# Fitting a minibinder to ribonuclease VapC

The binder covers a surface of ribonuclease VapC, from an unclassified Cellulomonas, made of exposed strands, neighboring loops and flanking helices. Much of it is hydrophobic, with charged side chains scattered along it.

Target sequence: MIYLDTSALAKLLIDEPESAALETWLEARPGPLLTSVLAQIELALTLARRGSPVGLGDELLRGVARLEINEPVRRRATTLRSMRALDAIHVATAIELDALAPGSVIVVTYDARMRAASASAGLATAGPA

Starting 66-residue minibinder: KSRKFLRGRGFTALLIFLLQIALKNTSSEEDKEKIKKKYQKILKEVEEDEDPKVPLEVGGITVVNQ

The predicted pose of the binder on its target:
């Protein structure tokens, strides 16, 4: 399972140096694409700041499974005390997802804090470039 | 432009993956058949352009309908 944070989702919408590598990497790896409902908010705000149509985010997210910030995720996030709140939500969501089949989740991110946080929680990470 | 490589990789792909996990973790053929019917019902609701009426919850995750 491939968990995409907002930095990775943004590269699928906005043409950046890493976008082609990310698309190639995703095409080579079958399996579900997942994110948090938090990413819908973050992506909308990112697109607005860049002057891009906000509706592009909604179209992209139709191709990605979205996970709720439910009670197990919220409870786990509160244990990640060295993390910023938004990072803790993403990492906690990925942890709960990985628990369904341990070792099945790869966190795809281009944010150095998110990558370090995910790795410190024992999650596999990638940032194709 | 078109992101065809995302096609079928969202909710439907997750359902298929979760079904495979559930079947692998179940030894009874009767229980496997119940699991298959549950997932088939959810897939039918998605194909009929309807969200599942109850959110899909598995372990510590809840999947957004749509």
């Amino acid at each position: 399972m491939i968990y995409l944070d907002t930095s990775a989702l943004a590269k699928l919408l906005i043409d950046e140096p890493e976008s082609a590598a990310l698309e190639t990497w995703l095409e080579a790896r079958p399996g579900p694409l997942l994110t948090s409902v938090l990413a819908q908010i973050e992506l909308a705000l990112t697109l607005a700041r860049r002057g891009s149509p906000v509706g592009l985010g909604d179209e992209l997210l139709r191709g990605v499974a979205r996970l709720e910030i439910n009670e197990p995720v919220r409870r786990r996030a509160t244990t990640l005390r060295s993390m910023r709140a938004l990072d803790a939500i993403h990492v906690a969501t990925a942890i709960e997802l990985d628990a369904l089949a341990p070792g099945s989740v790869i966190v795809v991110t281009y944010d150095a804090r998110m990558r370090a946080a995910s790795a410190s929680a024992g999650l596999a990470t990638a940032g194709p470039a | 432009k078109s992101r065809k490589f995302l096609r079928g990789r969202g909710f439907t792909a997750l359902l298929i993956f979760l079904l495979q996990i559930a079947l692998k973790n179940t030894s009874s053929e009767e229980d496997k058949e119940k699991i298959k019917k549950k997932y088939q019902k959810i897939l039918k609701e998605v194909e009929e352009d309807e969200d599942p009426k109850v959110p899909l919850e598995v372990g510590g995750i809840t999947v957004v309908n749509q």

All structures and binding changes here are computed, not measured in a laboratory. Substitutions are always in the binder, and residues of VapC are marked as the target's. Each trial modifies the running best, initially the starting design, and is compared with it.

## The binder's strands and their neighbors

What does R3K/I61L/V63I do? Computed binding is essentially unchanged. In the binder's opening loop, Lys3 gives up arginine's hydrogen bond to the backbone of target Leu13 but forms a salt bridge with target Glu23. On the second strand, Leu61 still lies against target Leu67, Leu97 and Leu100, while Ile63 only grazes target Leu67. These conservative substitutions seem tolerated, but are not kept.

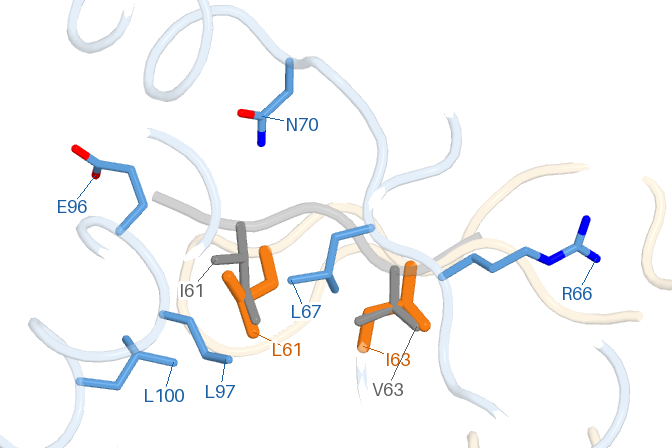
I61L and V63I near target Arg66, Leu67, Leu97 and Leu100, with old side chains gray, new ones orange and target residues blue. The close-ups each come from a single predicted structure, whose polar contacts are dashed; the discussion ignores those that don't recur across predictions.

How does F5Y/A13I/V64E fare? It is predicted to destabilize the complex. Tyr5 and Ile13 keep their predecessors' partners. Glu64, on the second strand, gains a salt bridge with target Arg66 and a hydrogen bond to target Gln40, but sits close to target Glu68. Repulsion between the two acids may offset those gains, though the other substitutions could also be responsible.

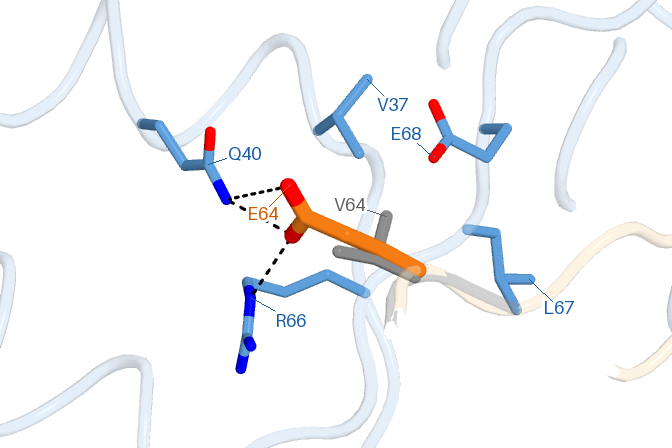
V64E among target Val37, Gln40, Arg66 and Glu68.

What follows from F11Y/F17L/I61M? Computed binding goes down. In the first helix, Tyr11 remains marginal to the interface and Leu17 still meets target Met1 and Pro32. Both Met61 and the unchanged Val58 lose touch with target Leu100, so flexible methionine may fill this hydrophobic patch less well than isoleucine.

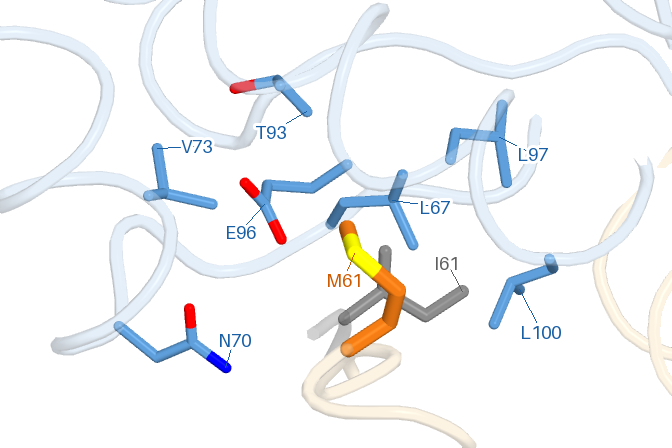
I61M beside target Leu67, Glu96, Leu97 and Leu100.

What is the effect of V58L/G60M/T62Q? The variant is expected to be a weaker binder. Leu58 stays on target Leu100, and Met60, in the turn between the strands, reaches target Pro72. Gln62 keeps its backbone pairing with target Glu68 but loses threonine's hydrogen bond to target Asn70, and Ile61 leaves target Leu67. The short hydroxyl side chain may suit this spot better.

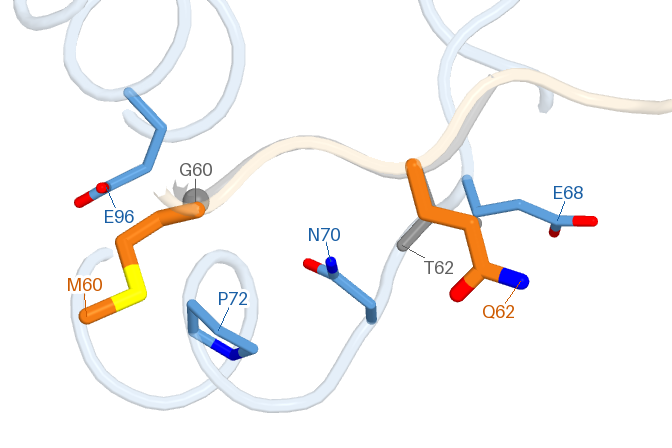
T62Q and G60M near target Glu68, Asn70 and Pro72.

Where does F11L/A13V/I61R lead? It is computed to be strongly unfavorable. No reliable bound arrangement emerges, so the new contacts are unknown. Ile61 had nestled among target Leu67, Leu97 and Leu100, where a charged arginine would plausibly be costly, but the two helix substitutions cannot be excluded.

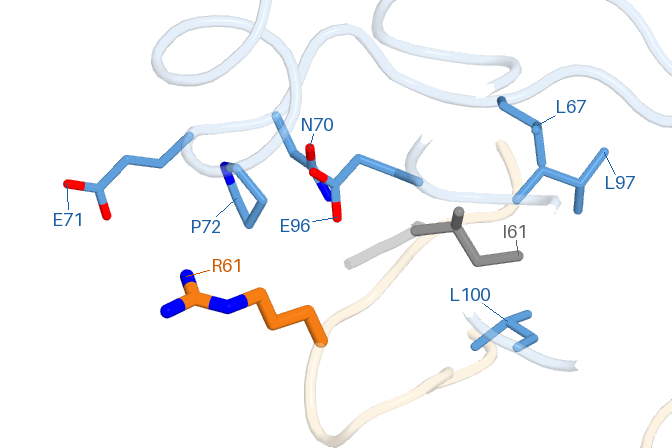
I61R laid onto the earlier design's pose, near target Leu67, Glu96, Leu97 and Leu100.

## The opening loop and its surroundings

What happens with R3Y/R9L/F17I/V58K? Computed binding falls sharply, and the binder's placement becomes uncertain. Arg9 had hydrogen-bonded to the backbone of target Leu26, Arg29 and Gly31, which a leucine side chain cannot do. That is one likely cost. Others include losing Arg3's hydrogen bonds and putting a charge at position 58, beside target Leu100.

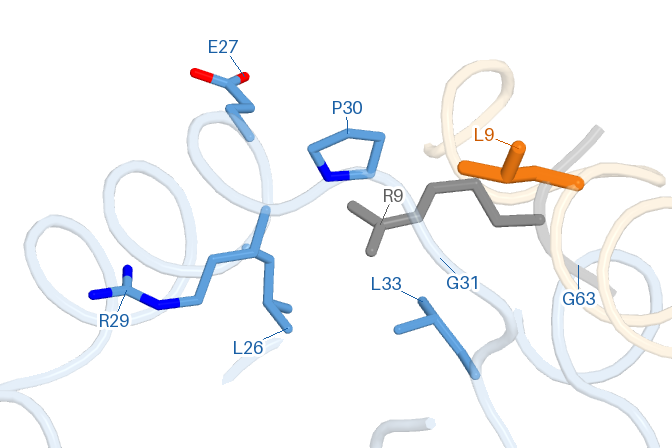
R9L by target Leu26, Arg29, Gly31 and Leu33.

How does R3L/F17Y/P55S/Q66N compare? It is predicted to stabilize the complex and becomes the running best. Leu3 trades backbone hydrogen bonds for packing against target Leu13, Glu59 and Leu60, while Lys1 gains a salt bridge with target Glu23. Tyr17 stays on target Met1 and Pro32, Ser55 has no lasting contact, and the terminal Asn66 hydrogen-bonds to target Arg66. The added hydrophobic and polar contacts may both help.

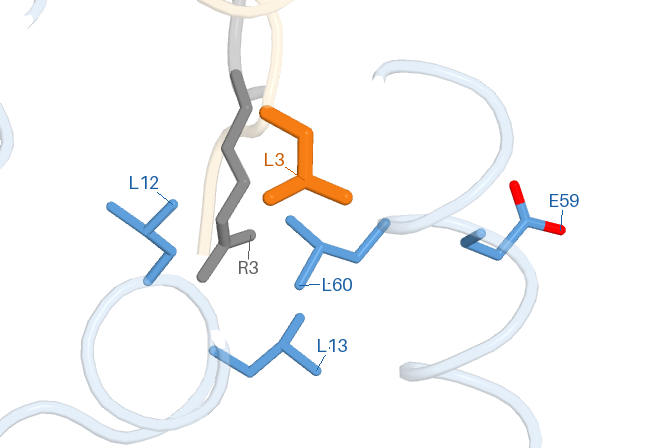
R3L near target Leu12, Leu13, Glu59 and Leu60.

What does R9D/G10I/V58F bring? This is expected to be a much weaker binder, with no dependable docking position. Aspartate is short and negative, a poor replacement for an arginine that donates hydrogen bonds to backbone oxygens. Isoleucine may also crowd the spot where Gly10 skims target Gly63, Val64 and Ala65.

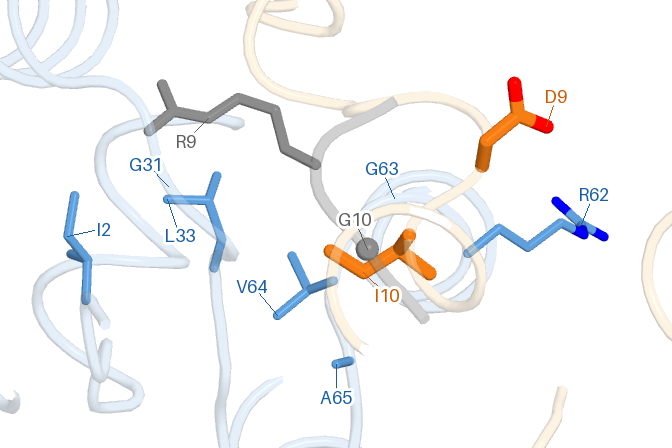
R9D and G10I laid onto the earlier design's pose, near target Gly31, Leu33, Gly63 and Ala65.

What comes of L6M/N25K/V64K? Predicted binding holds level, so the running best stays. Leu6 touched only target Leu60, whereas Met6 also reaches target Leu33 and Gly63. Lys25, in the first helix, hydrogen-bonds to the backbone of target Leu100. However, Lys64 loses the backbone pairing with target Arg66, so gains and losses may cancel.

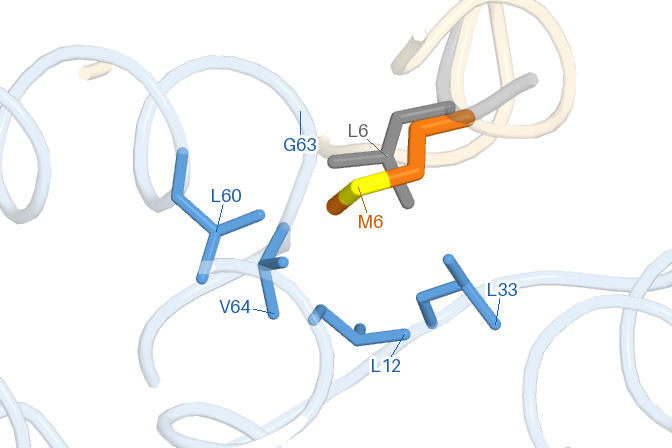
L6M among target Leu33, Leu60 and Gly63.

What is the result of F5W/R9L/I61A? It is predicted to destabilize the complex severely, leaving no trustworthy model of the contacts. Tryptophan may be too large for Phe5's place by target Leu12, Glu23 and Glu27. Leu9 lacks arginine's hydrogen-bonding group, and Ala61 offers little to the target's leucines. Any of these could contribute.

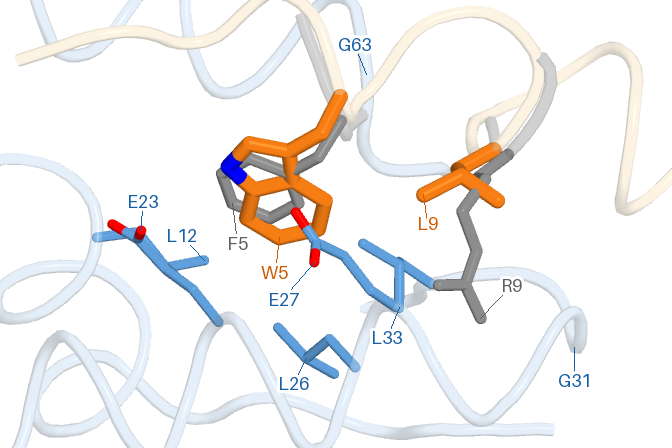
R9L and F5W near target Leu12, Glu23, Leu26, Glu27 and Gly31.

How does the complex respond to F5L/R9Q/G10D/I21L? Computed binding drops steeply. The binder shifts, and positions 5, 9 and 10 have no stable hold on the target. Leu6 and Ala13 also lose their partners, although Leu21 stays on target Ala101. The opening loop appears to let go as a unit, and a polar glutamine at position 9 does not prevent it.

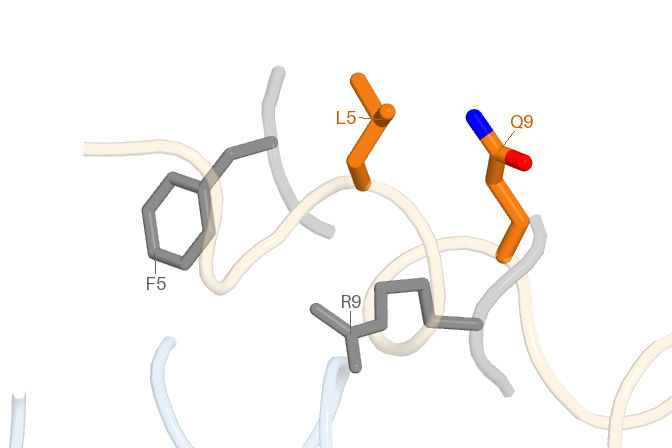
R9Q and F5L, with the old binder laid onto the new pose and no target residue close enough to draw.

What does R9M/G10M/T62R do? The combination is computed to be highly unfavorable. Met9 makes none of arginine's contacts, Met10 touches target Leu33, and the first helix loses packing on target Pro32 and Ala65. Arg62 forms a salt bridge with target Glu68 but gives up the hydrogen bond to target Asn70. The new charge pair apparently cannot make up for these losses.

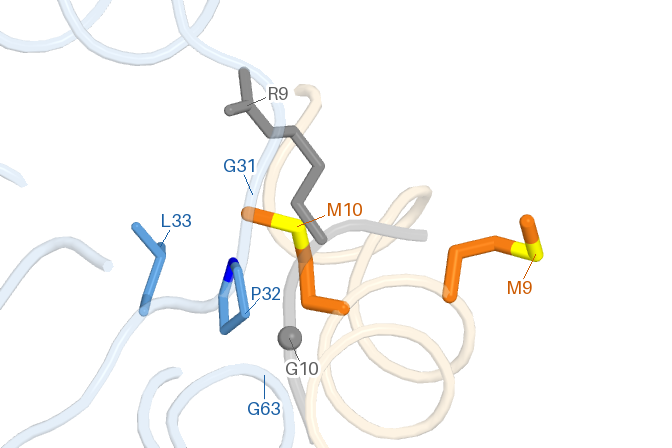
R9M and G10M near target Gly31, Pro32, Leu33 and Gly63, with the old binder laid onto the new pose.

## The chain ends, the strand turn and the helices

How does K1Q/L3K/N66Q fare? No appreciable change in binding is predicted, and it is set aside. Gln1 loses the salt bridge with target Glu23, but Lys3 takes it over and hydrogen-bonds to the backbone of target Leu12. Gln66 drops the hydrogen bond to target Arg66. The binder's ends seem to accept alternative arrangements.

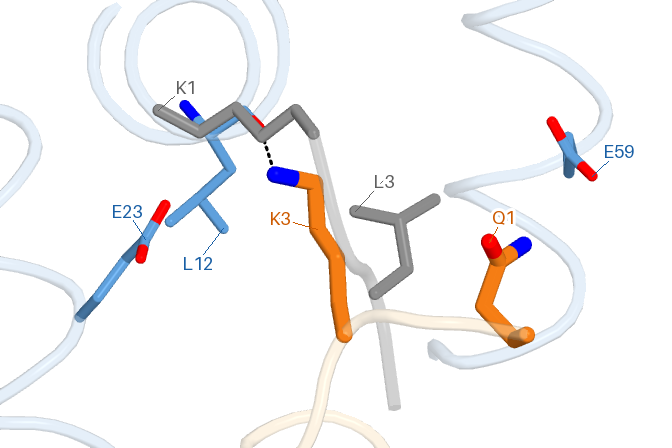
K1Q and L3K near target Leu12, Glu23 and Glu59, with the old binder laid onto the new pose.

What follows from G59A/I61V/V63E? A far weaker binder is expected. Ala59 still only brushes target Leu100, but the binder moves, Val61 and Glu63 lose their grip, and Thr62 no longer pairs with the backbone of target Glu68. Shrinking one hydrophobic side chain and charging another, both formerly against target Leu67, probably dislodges the strand.

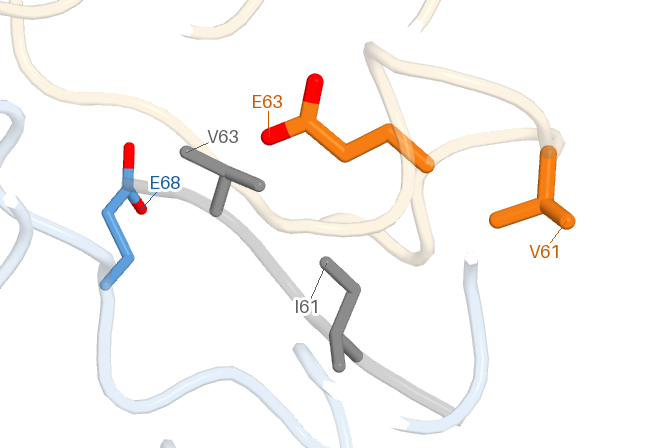
I61V and V63E near target Glu68, with the old binder laid onto the new pose.

What is the effect of L6M/L14V/I21V? Computed binding goes up, making this the running best. Met6 again spans target Leu33, Leu60 and Gly63, and Phe5 regains target Leu26, though Ile61 loses target Leu67. In the first helix, the smaller Val14 retains target Pro32, Leu34 and Ala65, and Val21 retains target Ala101. Methionine's reach may help, but its earlier appearance brought no net gain, so it cannot take sole credit.

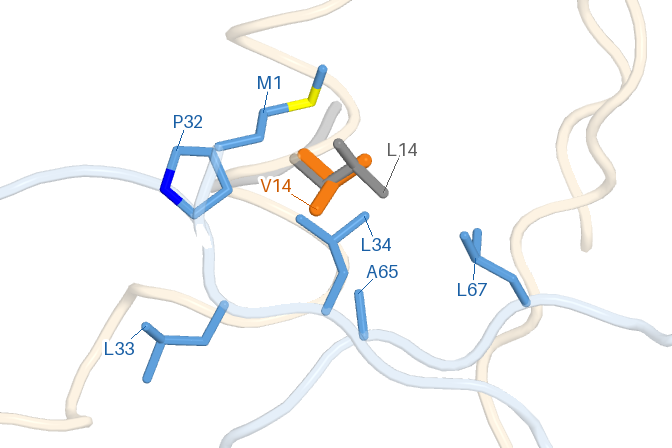
L14V against target Pro32, Leu34 and Ala65.

Where does M6L/G10K/V64I lead? It is computed to be unfavorable. Leu6 loses target Leu33, and Lys10 finds no steady partner, while Ile64 adds packing on target Val37. The unchanged Arg9 loses its backbone pairing with target Leu33, suggesting that the neighboring substitutions disturb how the loop sits.

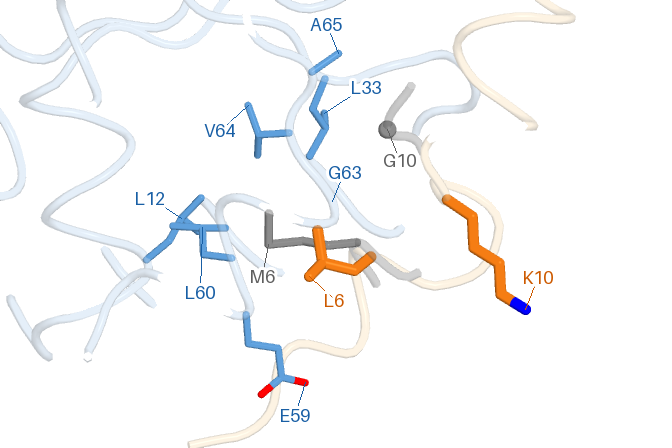
M6L and G10K near target Leu33, Leu60, Gly63 and Ala65.

What happens with R9H/V14A/G59V/G60A? The complex is predicted to be greatly destabilized, and its geometry is unresolved. Histidine probably cannot reach all of Arg9's backbone partners, and Ala14 offers less surface to target Pro32 and Leu34. Replacing both glycines may also strain the turn by target Asn70.

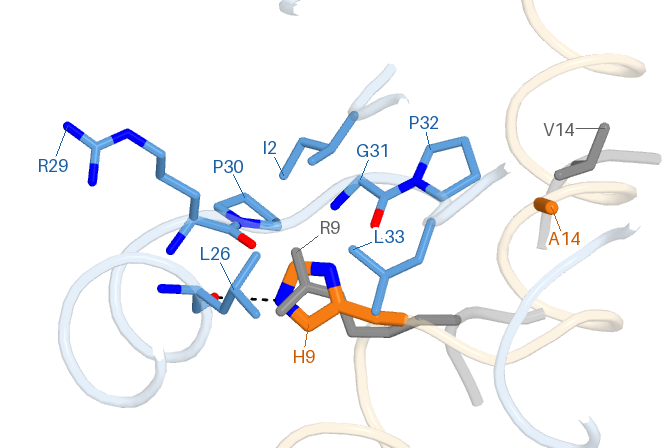
R9H and V14A near target Leu26, Arg29, Gly31 and Pro32.

How does F5Y/A13V/G60S/V63L compare? Computed binding goes down a long way. Yet Tyr5, Val13 and Leu63 keep the old partners, and Ser60 adds a hydrogen bond to target Glu96. Val21 leaves target Ala101 and Asn66 loses a hydrogen bond to target Arg66, but the contacts do not explain so large a drop.

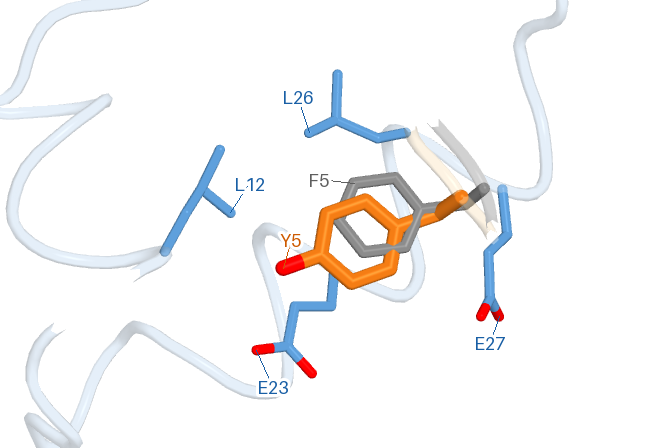
F5Y among target Leu12, Glu23, Leu26 and Glu27.

What comes of K36R/P52A/V64K? It is expected to be a stronger binder and becomes the running best. Arg36, in the second helix, and Ala52, in a loop, make no lasting target contact. Lys64 lies against target Glu68, a complementary charge, though no salt bridge is seen, and this time it keeps the backbone pairing with target Arg66. Asp51 gains a salt bridge with target Arg62, and Leu18 reaches target Met1, so some of the benefit may be indirect.

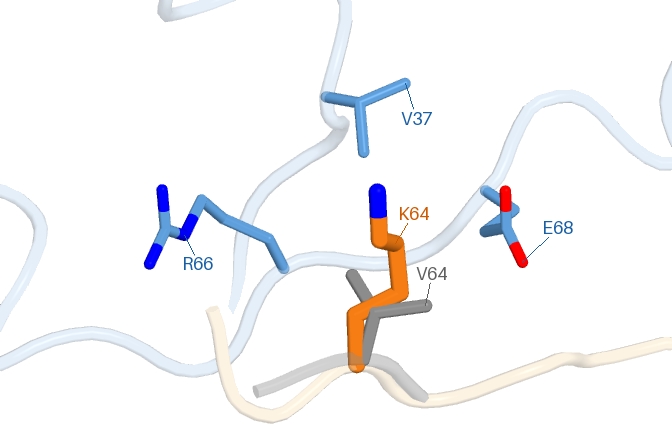
V64K near target Val37, Arg66 and Glu68.

## The whole interface

This last design is the best overall. It carries R3L/F17Y/P55S/Q66N, L6M/L14V/I21V and K36R/P52A/V64K, has a confidently modelled interface, and is predicted to bind much more strongly than the starting design.

Final sequence: KSLKFMRGRGFTAVLIYLLQVALKNTSSEEDKEKIRKKYQKILKEVEEDEDAKVSLEVGGITVKNN

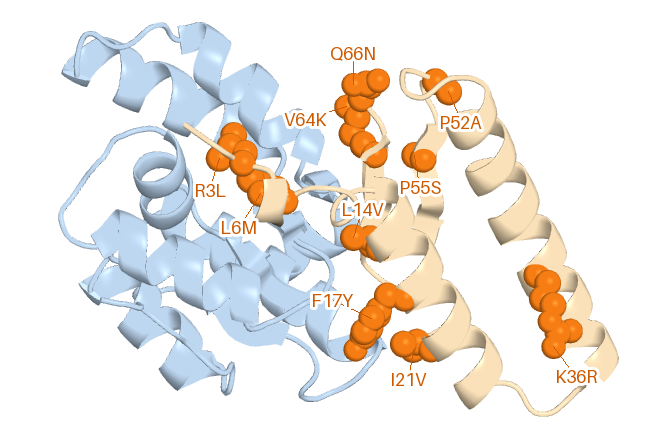
The final complex, with the target pale blue, the binder pale orange and side chains that differ from the start as orange spheres.

Because substitutions always came in groups, preferences at single positions are inferences. In the opening loop, the predictions favor Arg9, whose long side chain hydrogen-bonds to the backbone of target Leu26, Arg29 and Gly31. Every variant lacking it fared far worse. They also favor Phe5 against target Leu12 and Leu26, a long hydrophobic residue such as Met6 by target Leu33 and Leu60, and glycine at position 10.

Along the first helix, they favor a small Ala13, a hydrophobic Val14 and an aromatic residue at position 17, all around target Pro32.

On the second strand, they favor backbone pairing with target Arg66 and Glu68, isoleucine or leucine at position 61 against target Leu97 and Leu100, Thr62 for target Asn70, and a hydrophobic residue at position 63 on target Leu67. Lysine is accommodated at position 64, whereas glutamate there risks repulsion from target Glu68.

The predictions argue against replacing Arg9 or the glycines at positions 10, 59 and 60, enlarging Ala13, shrinking position 61, or placing charges against the target's leucine patch.